Researcher: The binder covers a surface of bacterial uroporphyrin-III C-methyltransferase made of an exposed loop and the helices beside it.

The target sequence is MDIQIKRIYEDVTKIDGFRVLVDRIWPRGVSKEDAKLDEWMKEIAPSTELRKWFDHKEERFDSFVKKYNEELKNHSDLVEKLLETAKDKRLTLLYGAKDEKNNQAVVLKTYLENN

The starting minibinder, with 65 residues, is QNFPEPKNAQETVDLMKAAHDAYMNKLKNGEKVSKRLLDYYDRLAEKLEDEYPDHVDEAADLIEQ

Here is the predicted structure of the unmutated complex.
């Protein structure tokens, strides 16, 4: 399964395959034309409550992983859609956060790889 | 120029949409987008999440249209 994670502000490349934004709020300063998204899947992003609780705090990331995994169990239709896409082409999970290690796209990639 | 402070949830949603549209219009026209406008969008988003979390999906849906 070929899944990569990119910040939405990185250059679009031909090898990105299917490009999916997994933020609930549109990232500032990005035009829809330049983003070249195949999908803005905002419903799969962490709930507003979870994102607010996490608040980019590194010390909360381990708990965030557990809480977001529980939320993803309620989005089996969206997870299945991503898994089907990843069978035939690269799936690129896009996010806006500055922290490249402690973000929801990292958690979602692992979740998809384990299902 | 005019970056009003919203008084309630609906105003916050509407101003986020307006700020997003203003940014997109400037990009469409090849115009420079001010840091002040981008920061305003971020502050509205933060306010929405902190004070009116039940309206976050509404704002996202409006921007998506």
């Amino acid at each position: 399964m070929d899944i990569q994670i990119k910040r939405i502000y990185e250059d679009v490349t031909k090898i990105d395959g299917f490009r999916v934004l997994v933020d609930r709020i549109w990232p500032r300063g990005v035009s829809k034309e330049d983003a070249k998204l195949d999908e803005w899947m905002k419903e799969i992003a962490p709930s507003t409550e979870l994102r607010k609780w996490f608040d980019h705090k590194e010390e909360r990331f381990d708990s965030f992983v557990k809480k977001y995994n529980e939320e993803l169990k309620n989005h089996s239709d969206l997870v299945e859609k991503l898994l089907e896409t990843a069978k035939d082409k690269r799936l690129t999970l896009l996010y806006g956060a500055k922290d490249e290690k402690n973000n929801q796209a990292v958690v979602l990639k692992t979740y998809l790889e384990n299902n | 120029q005019n970056f009003p402070e919203p008084k309630n949830a609906q105003e916050t949603v509407d101003l986020m949409k307006a700020a997003h549209d203003a940014y997109m219009n400037k990009l469409k026209n090849g115009e420079k987008v001010s840091k002040r406008l981008l920061d305003y969008y971020d502050r509205l988003a933060e306010k929405l999440e902190d004070e009116y979390p039940d309206h976050v999906d509404e704002a996202a849906d409006l921007i998506e249209q």

How do they fit together?

Modeller: The structures are computed, and every binding outcome is inferred from them without measurement. The binder's three helices gather around the target's loop, R24 to K32, while the second and third also reach target residues from W40 to K52.

Researcher: If the binder carried the substitution M16F, would binding suffer?

Modeller: No, it is predicted to hold steady. In helix 1, M16 only grazes the target's I25. Phenylalanine rests against it, but the binder's Y23 loses its hydrogen bond to the target's G29 backbone, perhaps cancelling any gain. M16 stays.

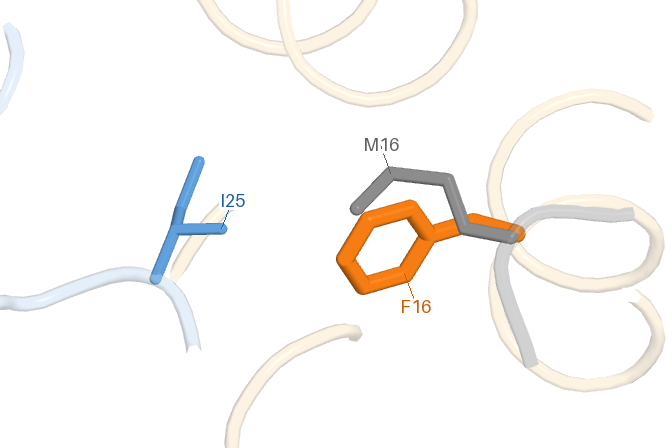
M16F beside the target's I25, with the old side chain gray, the new one orange and target residues blue. Only one of the repeated predictions is pictured each time, with dashes for its possible hydrogen bonds; the text counts only contacts that most of the models share.

Researcher: Briefly: L27F and binding?

Modeller: It impairs predicted binding. L27, in helix 1, brushes the target's S31. The ring may be too bulky there, but this candidate has no reliable placement on the target, so contacts cannot tell us. Leucine stays.

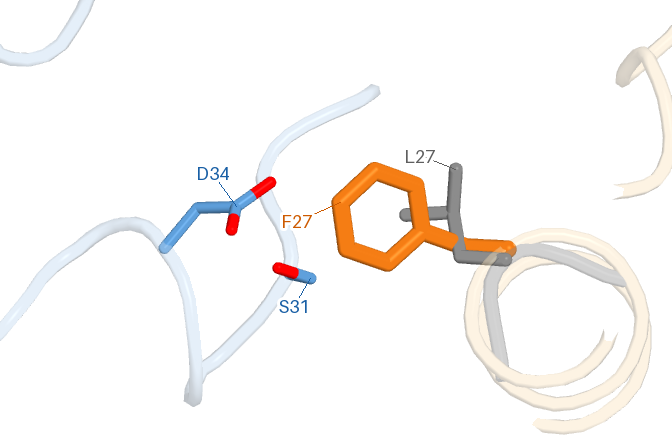
L27F laid onto the earlier design's pose, near the target's S31 and D34.

Researcher: Could M24Q cost the binder some grip?

Modeller: No, the predicted grip tightens greatly. Methionine in helix 1 simply lies against the target's S31. Glutamine keeps that contact, adds K32, and hydrogen-bonds to the backbone of V30 and K32. Its amide probably satisfies exposed loop backbone as methionine cannot. This candidate becomes the running best.

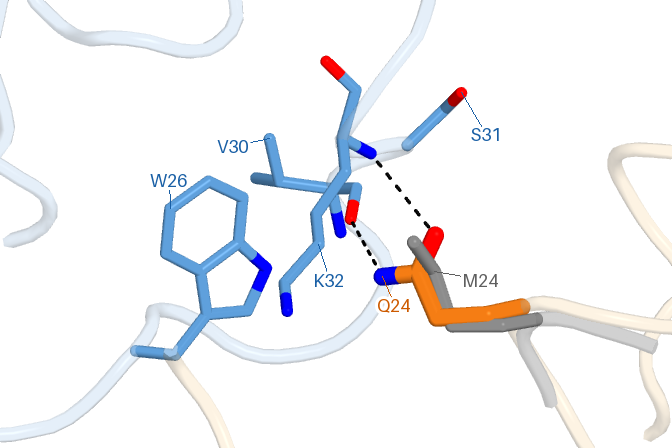
M24Q with the target's W26, V30, S31 and K32.

Researcher: With Y41W, would binding suffer?

Modeller: No, it should hold about level in the model. Both helix 2 rings hydrogen-bond to the target's W26 backbone and lie against R28. Tryptophan adds packing against W26, and the binder's Y23 and L38 gain hydrogen bonds, but its I63 loses contact with W26. The trade looks even, and tyrosine stays.

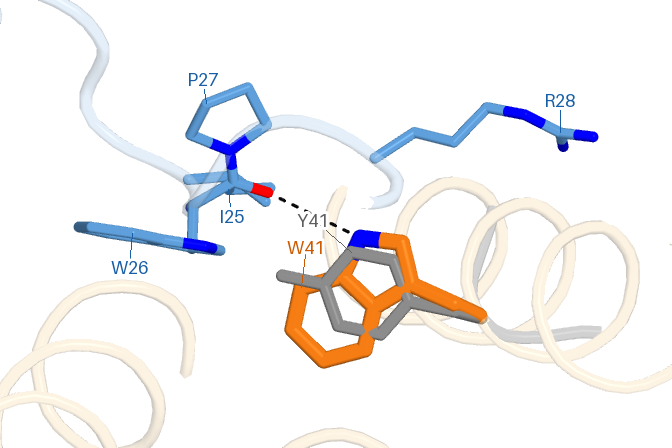
Y41W with the target's I25, W26, P27 and R28.

Researcher: What does A60E do to binding?

Modeller: It weakens it in the prediction. A60, in helix 3, nestles against the target's W40 and K42. Glutamate keeps both, reaches I25 and hydrogen-bonds to the W26 backbone. Those additions don't explain the decline, though burying a charge among greasy side chains may be costly. Alanine stays.

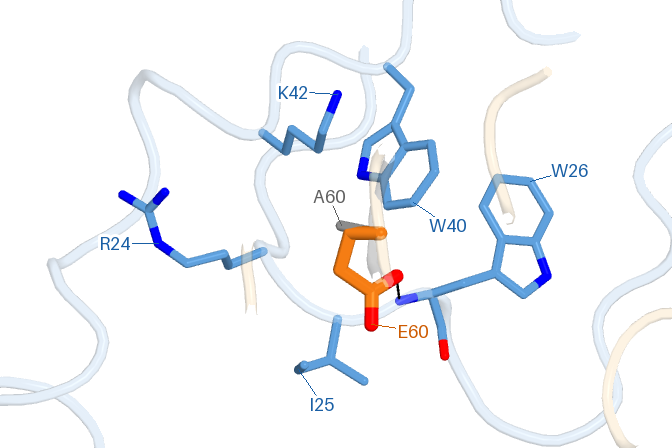
A60E among the target's R24, I25, W26, W40 and K42.

Researcher: Could Q24W loosen the grip?

Modeller: Yes, the modelled grip loosens sharply. Tryptophan touches the target's S31 and E33 but gives up both backbone hydrogen bonds, and the binder's L27 leaves S31. Like methionine, it suggests that packing cannot replace the amide here. Glutamine stays.

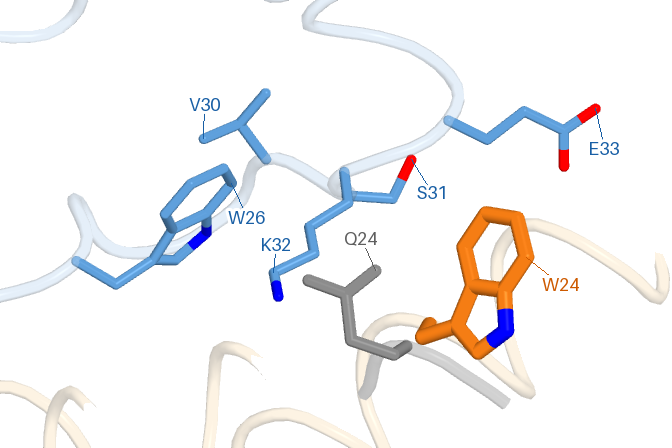
Q24W with the target's W26, V30, S31, K32 and E33.

Researcher: If V56N were made, would binding suffer?

Modeller: Yes, it is predicted to suffer badly. V56, in helix 3, sits against the target's R24 and I25. Asparagine exchanges those contacts for a hydrogen bond to T48, and the binder's A45 also loses I25. A nonpolar cover for I25 seems worth more than that bond, so valine stays.

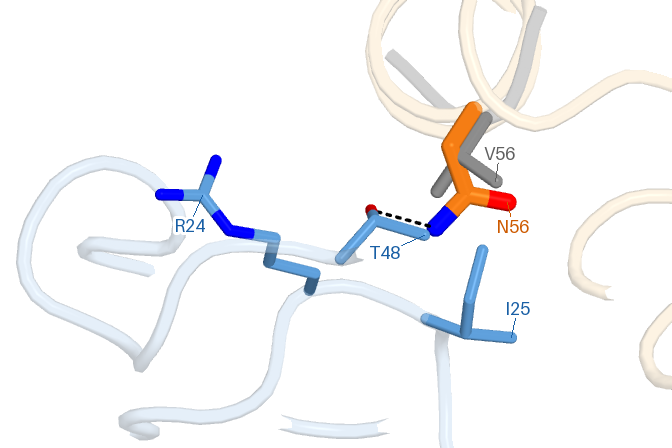
V56N with the target's R24, I25 and T48.

Researcher: Briefly: E49D and binding?

Modeller: It lowers computed binding. E49, in helix 2, lies along the target's I25, T48 and R51, forming a salt bridge with R51. Aspartate keeps the bridge and picks up K52, but loses packing on all three, while the binder's A45 leaves I25. Glutamate's extra carbon apparently matters, and E49 stays.

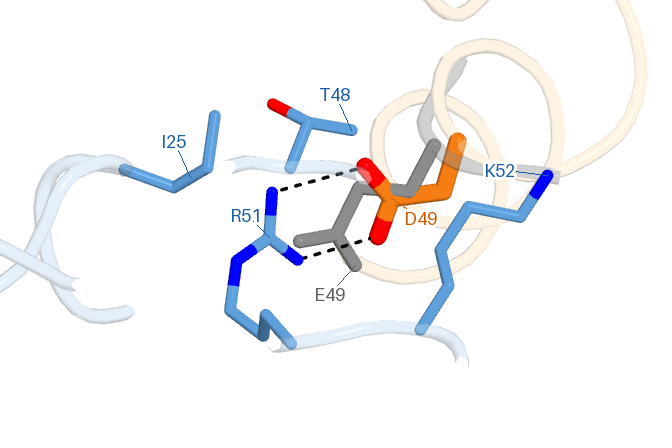
E49D with the target's I25, T48, R51 and K52.

Researcher: Could K28E cost any grip?

Modeller: No, the predicted grip stays much as before. Either residue at this helix 1 position hardly reaches the target's E33, which is probably why reversing the charge matters so little. Lysine stays.

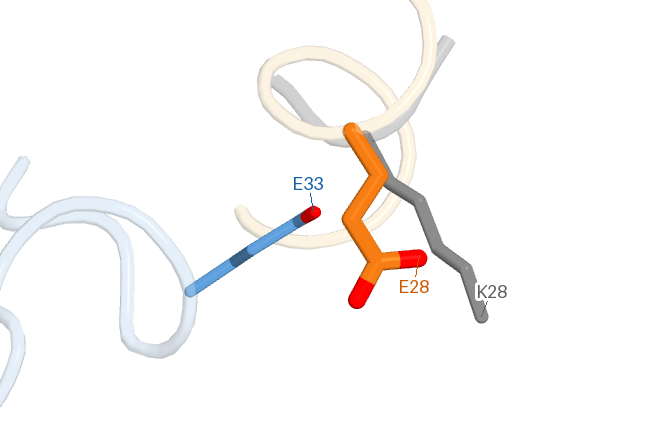
K28E near the target's E33.

Researcher: Would binding suffer with D42L?

Modeller: Yes, severely, according to the prediction. D42, in helix 2, lies against the target's R28 and forms a salt bridge with it. The leucine candidate finds no dependable binding position, so its contacts are unknown. A greasy side chain may be a poor neighbor for arginine's charged tip. Aspartate stays.

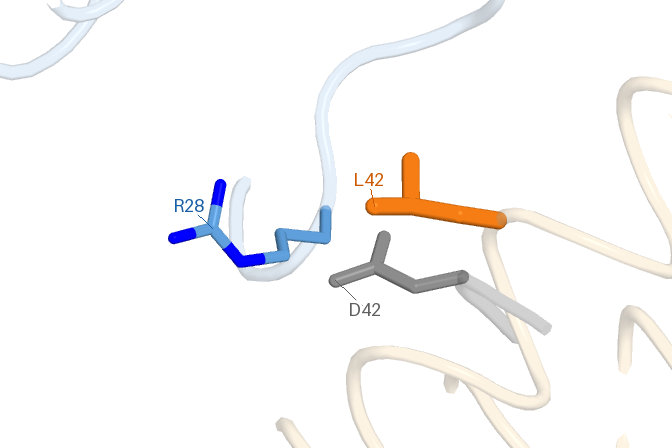
D42L with the target's R28.

Researcher: And T12A, what is its effect on binding?

Modeller: Essentially none is predicted. Neither threonine nor alanine makes lasting contact with the target from this part of helix 1. The running best is unchanged.

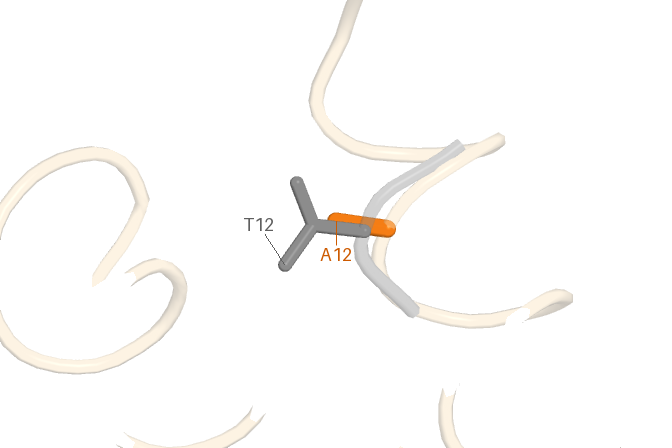
T12A, with no target residue close enough to draw.

Researcher: Could E49H cost the binder some grip?

Modeller: Yes, the predicted loss is large. Histidine still touches the target's R51, but the salt bridge and the contacts with I25 and T48 disappear. The binder's M16 gains I25 while A45 loses it. Alongside the milder aspartate result, this suggests that charge and reach both count. Glutamate stays.

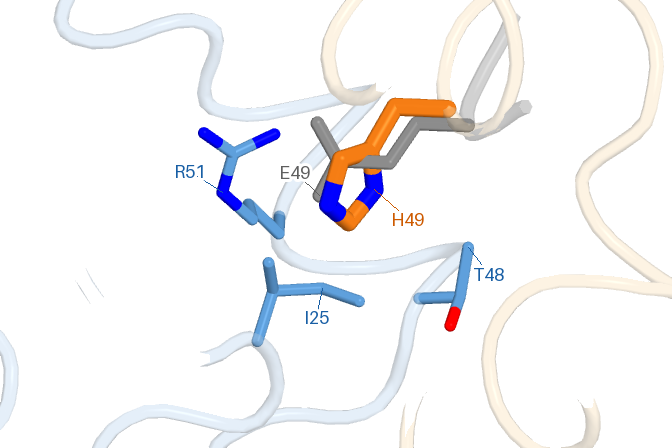
E49H with the target's I25, T48 and R51.

Researcher: If Y23E were made, would binding suffer?

Modeller: No, predicted binding improves. In the running best, this helix 1 tyrosine hydrogen-bonds to the target's P27 backbone and rests on G29. Glutamate instead bonds to the G29 backbone and lies against R28. The binder's Q24 loses contact with S31, and its E64 loses a backbone hydrogen bond to K32. Still, a flexible polar side chain seems to suit this bend, and the candidate becomes the running best.

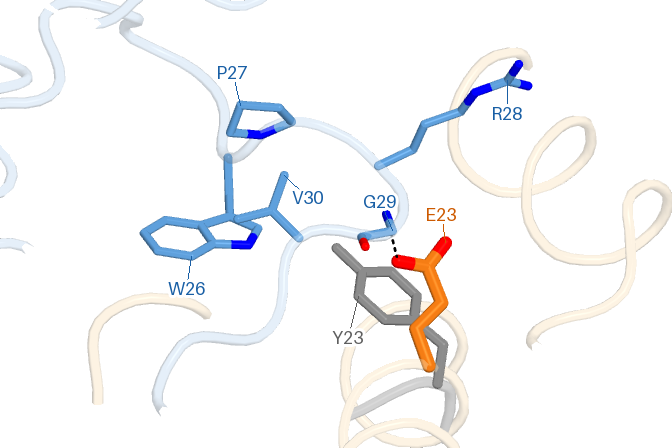
Y23E along the target's loop from W26 to V30.

Researcher: Briefly: E23Q and binding?

Modeller: No clear effect is predicted. Glutamine keeps the hydrogen bond to the target's G29 but loses R28, while the binder's E64 regains its bond to K32. The negative charge therefore looks dispensable, and the shared shape and hydrogen bond may matter more. Glutamate stays.

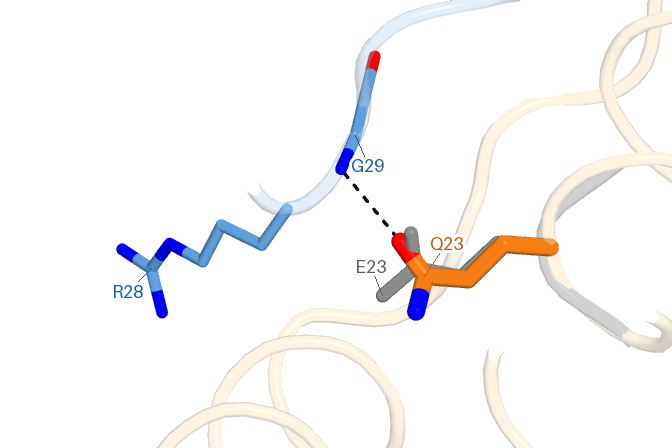
E23Q with the target's R28 and G29.

Researcher: Could D42N loosen the grip?

Modeller: No, the modelled grip holds. Asparagine still lies against the target's R28, without the salt bridge. Lost charge alone is thus unlikely to explain the leucine result, and a small polar side chain appears sufficient. Aspartate stays.

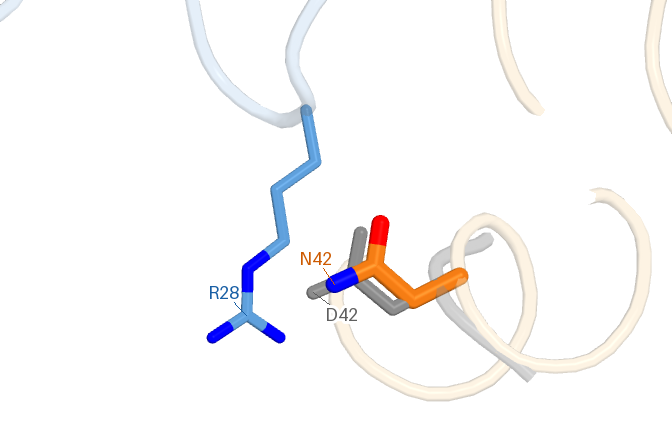
D42N with the target's R28.

Researcher: With E64W, would binding suffer?

Modeller: Yes, it is expected to weaken. E64, in helix 3, rests on the target's W40 and forms a salt bridge with K42. Tryptophan keeps W40, adds W26 and K32, and makes a backbone hydrogen bond to K32, but loses the bridge. The broader contact apparently fails to compensate, so glutamate stays.

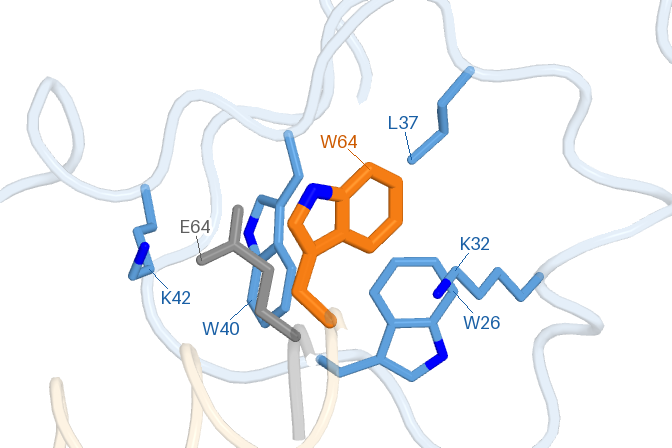
E64W with the target's W26, K32, L37, W40 and K42.

Researcher: Which design comes out best overall?

Modeller: The one carrying M24Q and Y23E. It has a confidently modelled interface and is predicted to bind far better than the start.

Its sequence is QNFPEPKNAQETVDLMKAAHDAEQNKLKNGEKVSKRLLDYYDRLAEKLEDEYPDHVDEAADLIEQ

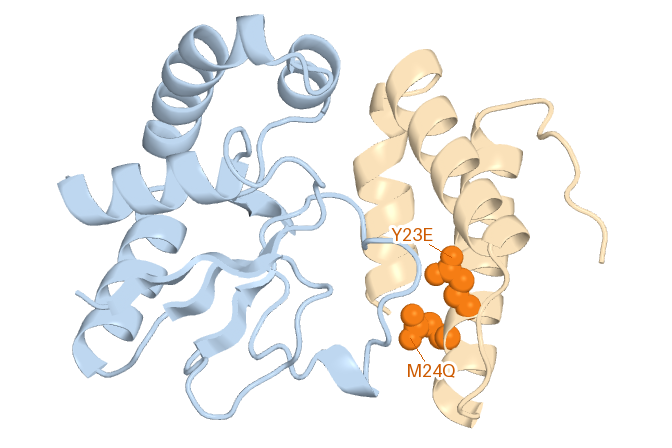
The final complex, with the target pale blue, the binder pale orange and the side chains that differ from the start as orange spheres.

Researcher: So what does this target want from a binder?

Modeller: The predictions favor polar side chains that meet its loop backbone: glutamine at binder position 24, and glutamate or glutamine at 23. They favor tyrosine or tryptophan at 41 and a small polar residue at 42, both against the target's R28. Around its I25, they favor nonpolar valine at 56 and a full-length glutamate at 49 that also pairs with R51. Beside its W40 and K42, they favor alanine at 60 and glutamate at 64.

The binder's H20 and I63 also cover the target's W26, and its D39, D57 and D61 pair with R28, R24 and K42, though none of these is varied here. Binder positions 12, 16 and 28 tolerate the substitutions tried. The predictions argue against large rings at 24, 27 and 64, leucine at 42, asparagine at 56, aspartate or histidine at 49, and glutamate at 60, even where these add new contacts.